# Fitting a small helical binder to a tryptophan-rich surface

Aromatic rings reward being covered, while polar groups need new hydrogen-bond partners when they lose their water. This site sets tryptophans beside polar side chains and exposed backbone, so a binder must handle both at once. The target is a restriction endonuclease type IV Mrr domain-containing protein from unclassified Acidobacteriota.

Target sequence: MLTAAVIGTYGEVHATAWLRANGWRCYRNTQLPGATDIEAAAGTRSLLVQVKTAIWPNFPASLSGEEKRSIVARANRNQKEAWLAQLQINREGALVGSITWTKLN

The starting minibinder, 75 residues long: DEFYELALAKLEEEKEQAEKDGLSDEEINDKLNDLFQELVDEVQKEVDDEEEKIKLKQEAWIALQKVNNEVSLRN

Predicted structure:
């Protein structure tokens, strides 16, 4: 049985692996509750990434208005891009399909 | 499948119209998620078979993924 925390961790691992495979240096944010799951950088670009994960056949949530405003404000304040990653995993934690990336700012 | 193509067409049309209207990325994302929810709700209401519900809702989700664009993040 997968807990919500384990589901979220699988999602962050998959999103991090994708970013690294695509040339980003990534740092998972395990210290800040609720705001940003991953910070990433490549060249002059810096990203704040929020990850939402669900177990198939459920769908990952979108961001609430408050969540979106919070990450966007922090991203804008720090001259970063804000992104949402949404994905599904199976019960073994493997990625189902692909990751949906949405730019927020 | 016919439902996937229908969902994709609706989402692509919604995105194209929103872009023509000059909406921000945030507003476009909101509209696409709203339309996705409408599609899921219609499947939930109109389809009796639970396995078919799962299949069609997943097709709408895959269509939504197709409409979103990850190209900017590939380095």
């Amino acid at each position: 049985m997968l807990t919500a925390a384990v589901i979220g961790t699988y999602g962050e691992v998959h999103a991090t692996a994708w970013l690294r495979a695509n040339g980003w240096r990534c740092y998972r944010n395990t210290q800040l509750p609720g705001a940003t799951d991953i910070e990433a950088a490549a060249g002059t670009r810096s990203l704040l990434v929020q990850v939402k994960t669900a177990i198939w056949p459920n769908f990952p949530a979108s961001l609430s208005g408050e969540e979106k405003r919070s990450i966007v404000a922090r991203a804008n304040r720090n001259q970063k891009e804000a992104w949402l990653a949404q994905l599904q995993i199976n019960r073994e934690g493997a990625l189902v399909g692909s990751i949906t990336w949405t730019k927020l700012n | 499948d016919e439902f996937y193509e229908l969902a994709l067409a609706k989402l692509e049309e919604e995105k194209e119209q929103a872009e023509k209207d000059g909406l921000s990325d945030e507003e476009i994302n909101d509209k696409l998620n709203d339309l996705f929810q409408e599609l899921v709700d219609e499947v939930q209401k109109e389809v009796d078979d639970e396995e078919e519900k799962i299949k069609l809702k997943q097709e709408a989700w895959i269509a939504l993924q197709k409409v979103n664009n990850e190209v900017s993040l590939r380095n």

Every structure and effect here reflects a computer's assessment of the interface, not a measurement. Each design is built from, and compared with, the best so far, called the reference.

## 1. Q58M, S72E and N75I

The binder's Gln58, on helix 3, hydrogen-bonds to target Trp56 and Gln88. In its tail, Ser72 bonds to target Arg45, while Asn75 meets Asn22 and Trp24. Are these mutations enhancing, neutral or detrimental?

Detrimental, by prediction, and no reliable pose emerges. Methionine cannot replace glutamine's hydrogen bonds, though any of the three could be responsible.

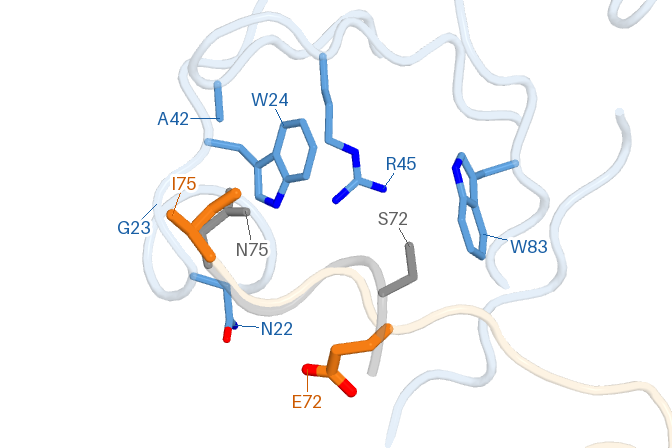
N75I and S72E near target Asn22, Trp24 and Arg45, with old side chains gray, new ones orange and target residues blue. Dashes in these pictures mark polar contacts in a single prediction; the discussion ignores those that don't recur across predictions.

## 2. I54L, Q65M and R74S

Binder Ile54 rests on target Trp56 and Pro57, Gln65 bonds to target Ser98 and Thr100, and Arg74 meets target Trp18 and Asn22. Is binding worse or better with all three replaced?

Predicted binding is worse, and the binder's placement is uncertain. Losing the polar groups of Gln65 and Arg74 is one possible cause.

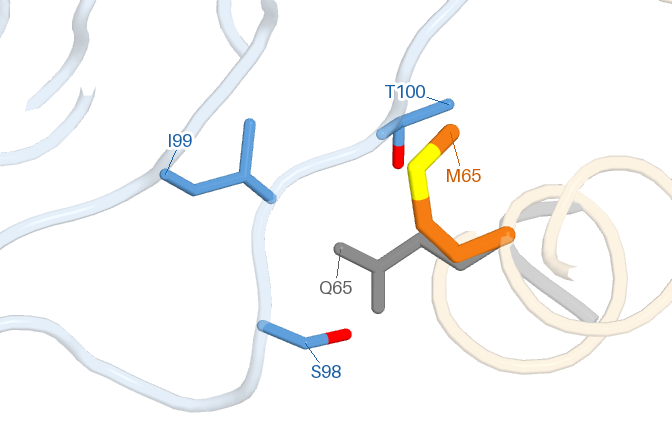
Q65M, overlaid on the earlier pose, beside target Ser98, Ile99 and Thr100.

## 3. N33Y, K57W and E70L

On the binder's helix 2, Asn33 grazes target Ser62. On helix 3, Lys57 and Glu70 lie against target Phe59 and Trp101, respectively. Would greasier side chains help or hurt?

They are predicted to hurt. With no dependable pose, the contacts offer no explanation.

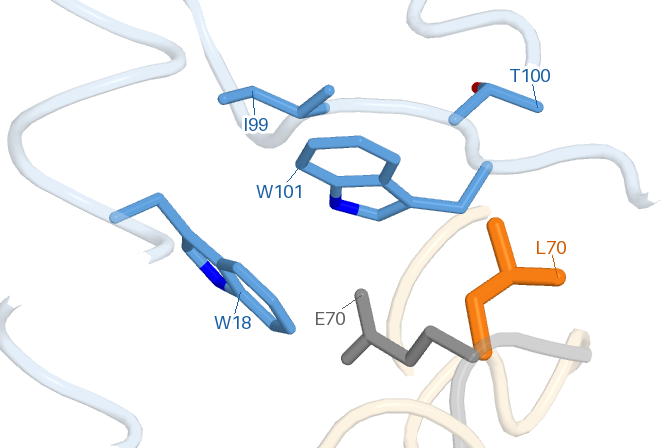
E70L near target Trp18 and Trp101.

## 4. E70L, L73F and N75S

Binder Leu73 nestles among target Trp18, Trp24, Leu47, Trp83 and Trp101, while binder Glu70 and Asn75 touch the same patch. Should this combination be avoided?

Yes, computed binding drops. The pose is unresolved, and no single mutation can take the blame.

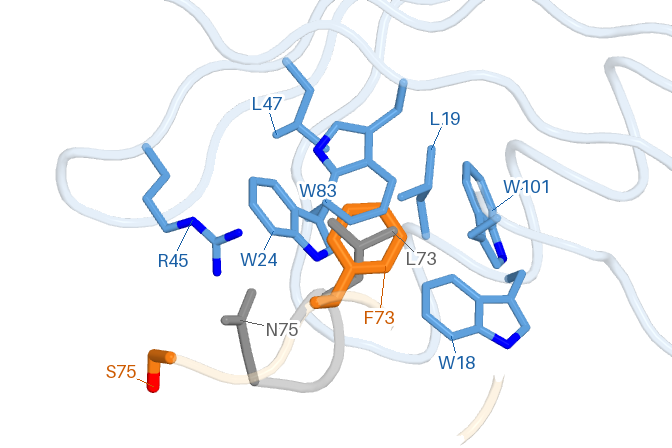
L73F and N75S near target Trp18, Trp24, Trp83 and Trp101.

## 5. E19D, E26V and S72A

The binder's Glu19, on helix 1, has no lasting target contact. Its Glu26, on helix 2, leans on target Lys68, and its Ser72 backbone bonds to target Arg45. Is binding gained or reduced?

Gained, in the prediction, making this the reference. Val26 keeps the Lys68 contact and adds target Leu104. Ala72 retains the backbone bond, Asp19 stays uninvolved, and binder Asn75 stops resting on target Trp24. Pairing valine with leucine plausibly helps, but that mutation is not isolated.

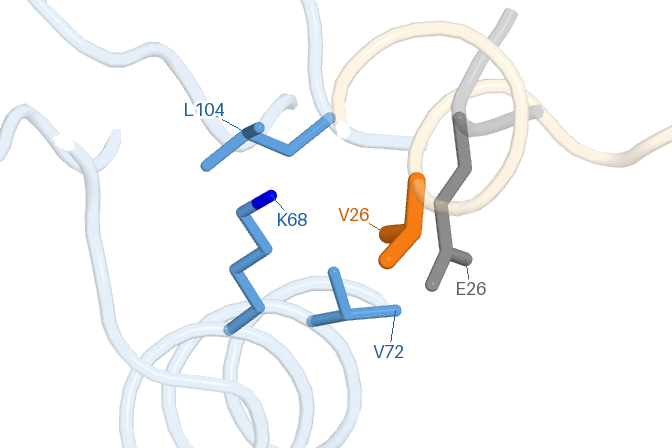
E26V beside target Lys68, Val72 and Leu104.

## 6. L73F

Binder Leu73 occupies the target's tryptophan cluster, its backbone bonded to Trp24. Is phenylalanine alone enhancing, neutral or detrimental?

Enhancing, as modelled, so L73F joins the reference. Phe73 lies against target Trp18, Trp83 and Trp101, and binder Asn68 gains hydrogen bonds to Trp101 and Thr102, although binder positions 26, 70 and 72 give up contacts. An aromatic ring probably suits these aromatic neighbours. Design 4 contained the same mutation, so a losing combination can conceal a useful change.

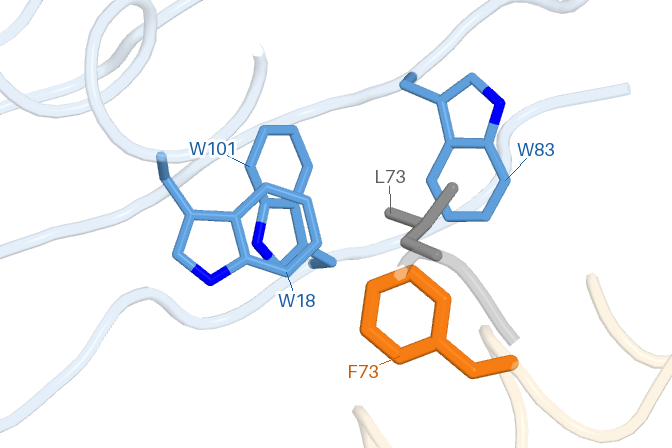
L73F among target Trp18, Trp83 and Trp101, with the old binder overlaid on the new pose.

## 7. N29R, D30E and N68Q

Binder Asn29 touches target Thr102, and Asp30 forms a salt bridge with target Lys68. Binder Asn68 bonds to Thr102 and the Trp101 backbone. Is binding worse or better with longer side chains?

Much worse, by prediction. Arg29 reaches target Lys103 and Glu30 keeps the salt bridge, but Gln68 loses the hydrogen bonds, and binder Val26 and Gln65 lose packing. Glutamine's extra carbon may misplace the amide, though the other mutations could contribute.

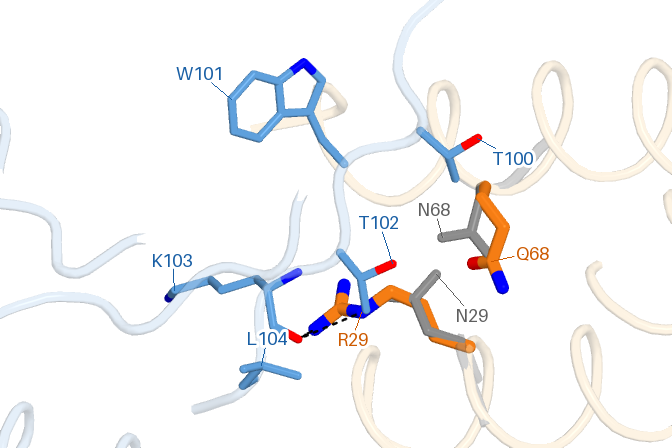
N29R and N68Q along target Thr100 to Leu104.

## 8. N68Y

Besides making those hydrogen bonds, binder Asn68 sits against target Thr100. Would tyrosine help or hurt?

It hurts predicted binding badly, leaving no trustworthy pose. Together with design 7, this suggests that the position needs a short polar side chain.

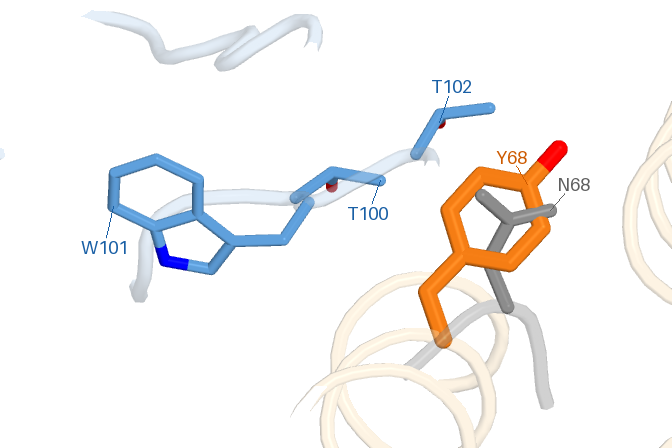
N68Y beside target Thr100, Trp101 and Thr102.

## 9. I54W

Binder Ile54 covers Trp56 and Pro57 in a target loop. Should a bulky tryptophan be avoided here?

Not necessarily: it is computed to be about neutral, and the reference stands. Trp54 touches Pro57 but not Trp56, while contacts appear elsewhere. The position seems to tolerate bulk without profiting from it.

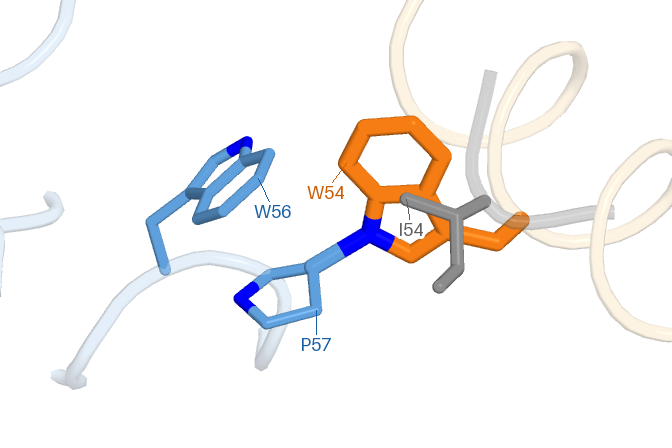
I54W beside target Trp56 and Pro57.

## 10. Q58R, W61F and Q65H

Along binder helix 3, Gln58 bonds to target Trp56 and Gln88, Trp61 covers target Phe59, Pro60 and Gln86, and Gln65 bonds to target Ser98 and Thr100. Is binding gained or reduced?

Predicted binding is sharply reduced, with no convincing placement. Altering this whole face probably disrupts both hydrogen bonding and packing, though the individual costs are unknown.

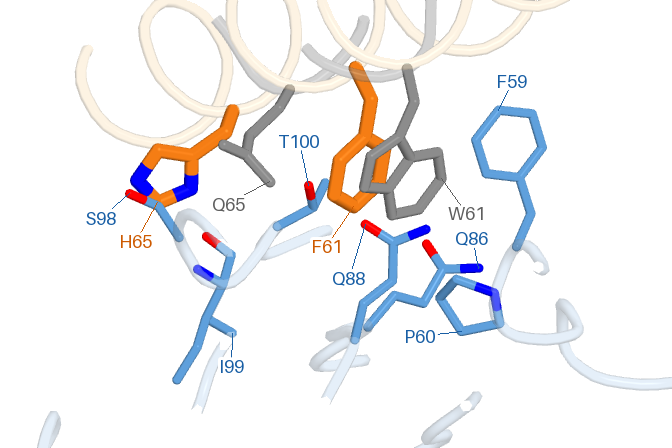
W61F and Q65H near target Phe59, Pro60, Gln86 and Thr100.

## 11. A72P

Just past helix 3, binder Ala72 touches target Trp83 and Trp101. Is proline enhancing, neutral or detrimental?

Strongly detrimental, as computed. Pro72 adds contacts with target Trp18, Trp24 and Leu47, but binder Gln65 loses contacts with target Ser98, and binder Asn68 with Thr100. Proline's rigid backbone may reseat the tail at the helix's expense.

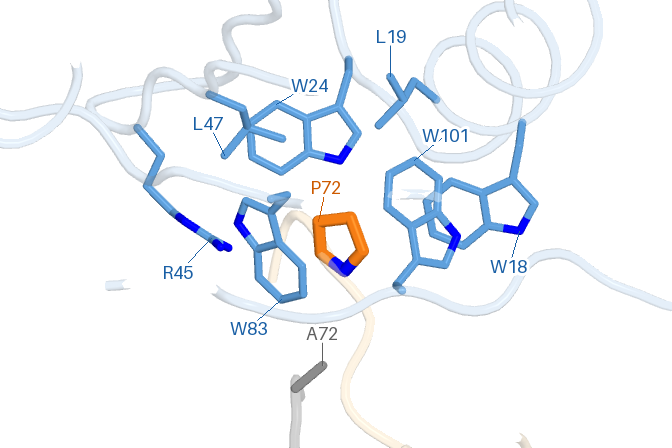
A72P among target Trp18, Trp24, Leu47, Trp83 and Trp101, with the old binder overlaid on the new pose.

## 12. Q58I

Binder Gln58 hydrogen-bonds to target Trp56 and Gln88. Is binding worse or better with isoleucine?

Far worse in the prediction, and the pose becomes uncertain. The amide's bonds probably matter, which also fits the losses in designs carrying methionine or arginine here.

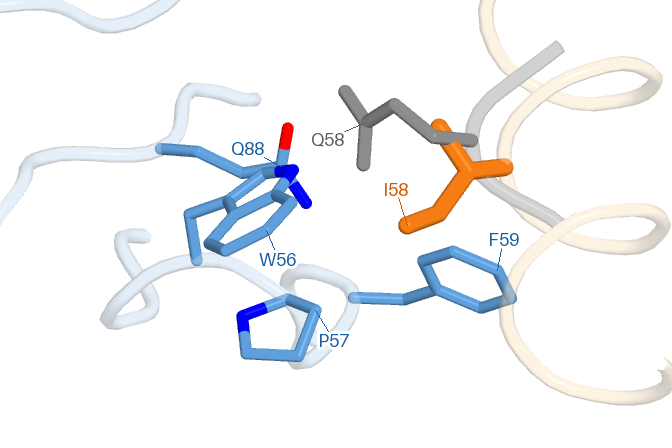
Q58I near target Trp56, Phe59 and Gln88.

## 13. N69T

Late in helix 3, binder Asn69 bonds to the target backbone at Ile99 and Trp101. Should threonine be avoided?

Yes, expected binding falls steeply, and no clear pose remains. Threonine is polar too, but its short, branched side chain probably cannot bridge the same backbone groups.

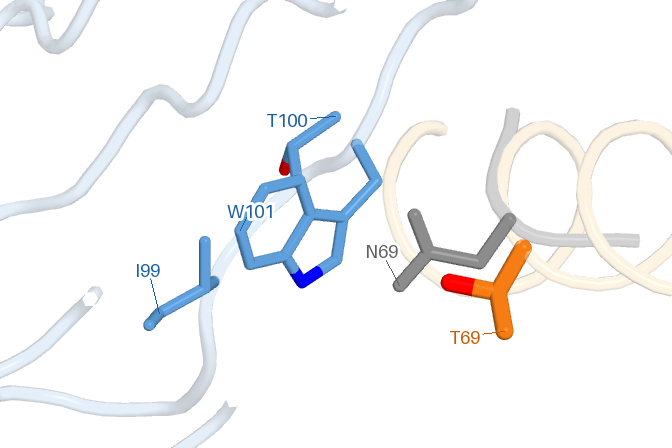
N69T beside target Ile99, Thr100 and Trp101.

## 14. K57Y, N69T and A72L

Binder Lys57 lies on target Phe59, Asn69 holds the target backbone, and Ala72 touches target Trp83 and Trp101. Is binding gained or reduced when N69T has company?

Greatly reduced, by prediction. Tyr57 stays on Phe59 and Leu72 adds target Trp18 and Arg45, but Thr69 only brushes the surface, and binder Gln65 and Asn68 lose hydrogen bonds. Extra packing apparently cannot replace that polar network.

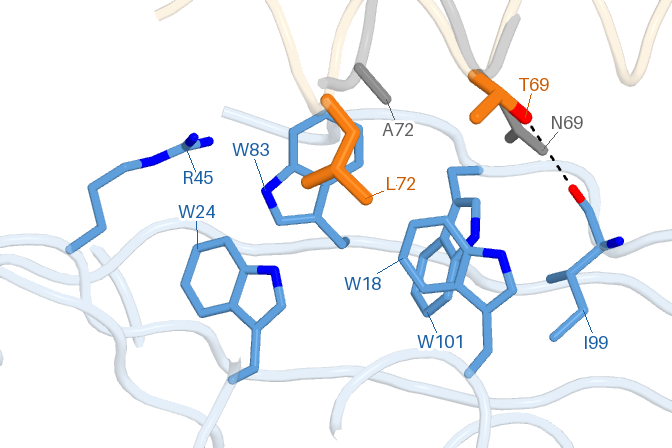
A72L and N69T near target Trp18, Trp83, Ile99 and Trp101, with the old binder overlaid on the new pose.

## 15. N33E

In the reference, Asn33 on binder helix 2 makes no consistent target contact. Would glutamate help or hurt?

It is predicted to help, and this becomes the reference. Glu33 hydrogen-bonds to target Ser62, probably thanks to its longer reach. Binder Val26 also gains target Lys103, and Phe73 gains target Trp24 and Arg45, while Ala72 loses target Trp101.

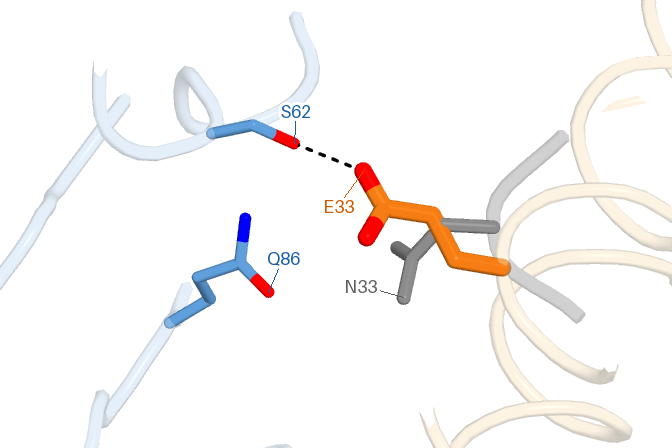
N33E near target Ser62 and Gln86.

## 16. D48E

Binder Asp48 sits in the loop before helix 3, without a stable target partner. Is glutamate enhancing, neutral or detrimental?

About neutral, as modelled, so the reference stays. Glu48 finds no partner either, which likely explains the result.

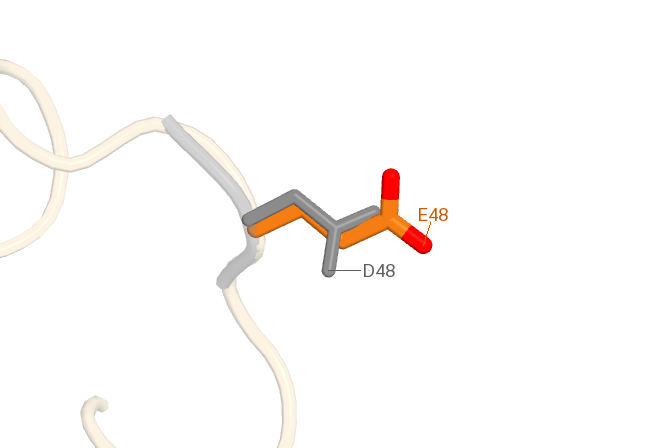
D48E, with no target residue near enough to draw.

## What this target wants

The best is design 15, which carries E19D, E26V, N33E, S72A and L73F. Its interface is confidently modelled, and its predicted binding is far better than the starting design's.

Final sequence: DEFYELALAKLEEEKEQADKDGLSDVEINDKLEDLFQELVDEVQKEVDDEEEKIKLKQEAWIALQKVNNEVAFRN

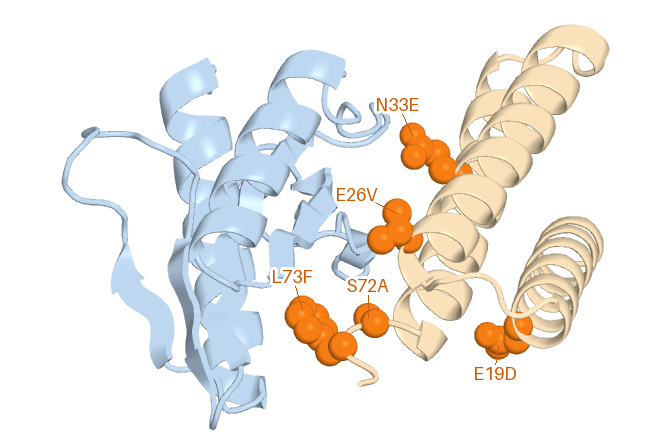
The final complex, with the target pale blue, the binder pale orange and the mutated side chains as orange spheres.

The predictions favor keeping the amides of binder helix 3: Gln58 for target Trp56 and Gln88, and Gln65, Asn68 and Asn69 for the target stretch from Ser98 to Thr102. Single mutations support this at 58, 68 and 69. Binder Gln65 and Trp61, which covers target Phe59 and Pro60, look important but change only in combinations.

Around that core, they favor an aromatic ring at binder position 73 for the tryptophan cluster and glutamate at 33 for target Ser62. A small hydrophobic residue at 26 may also help, and binder Asp30 retains its salt bridge to target Lys68.

They argue against proline at 72 and against trading the helix 3 amides for greasy, bulky or shorter side chains. On this surface, added contacts appear to pay only when the central hydrogen bonds survive.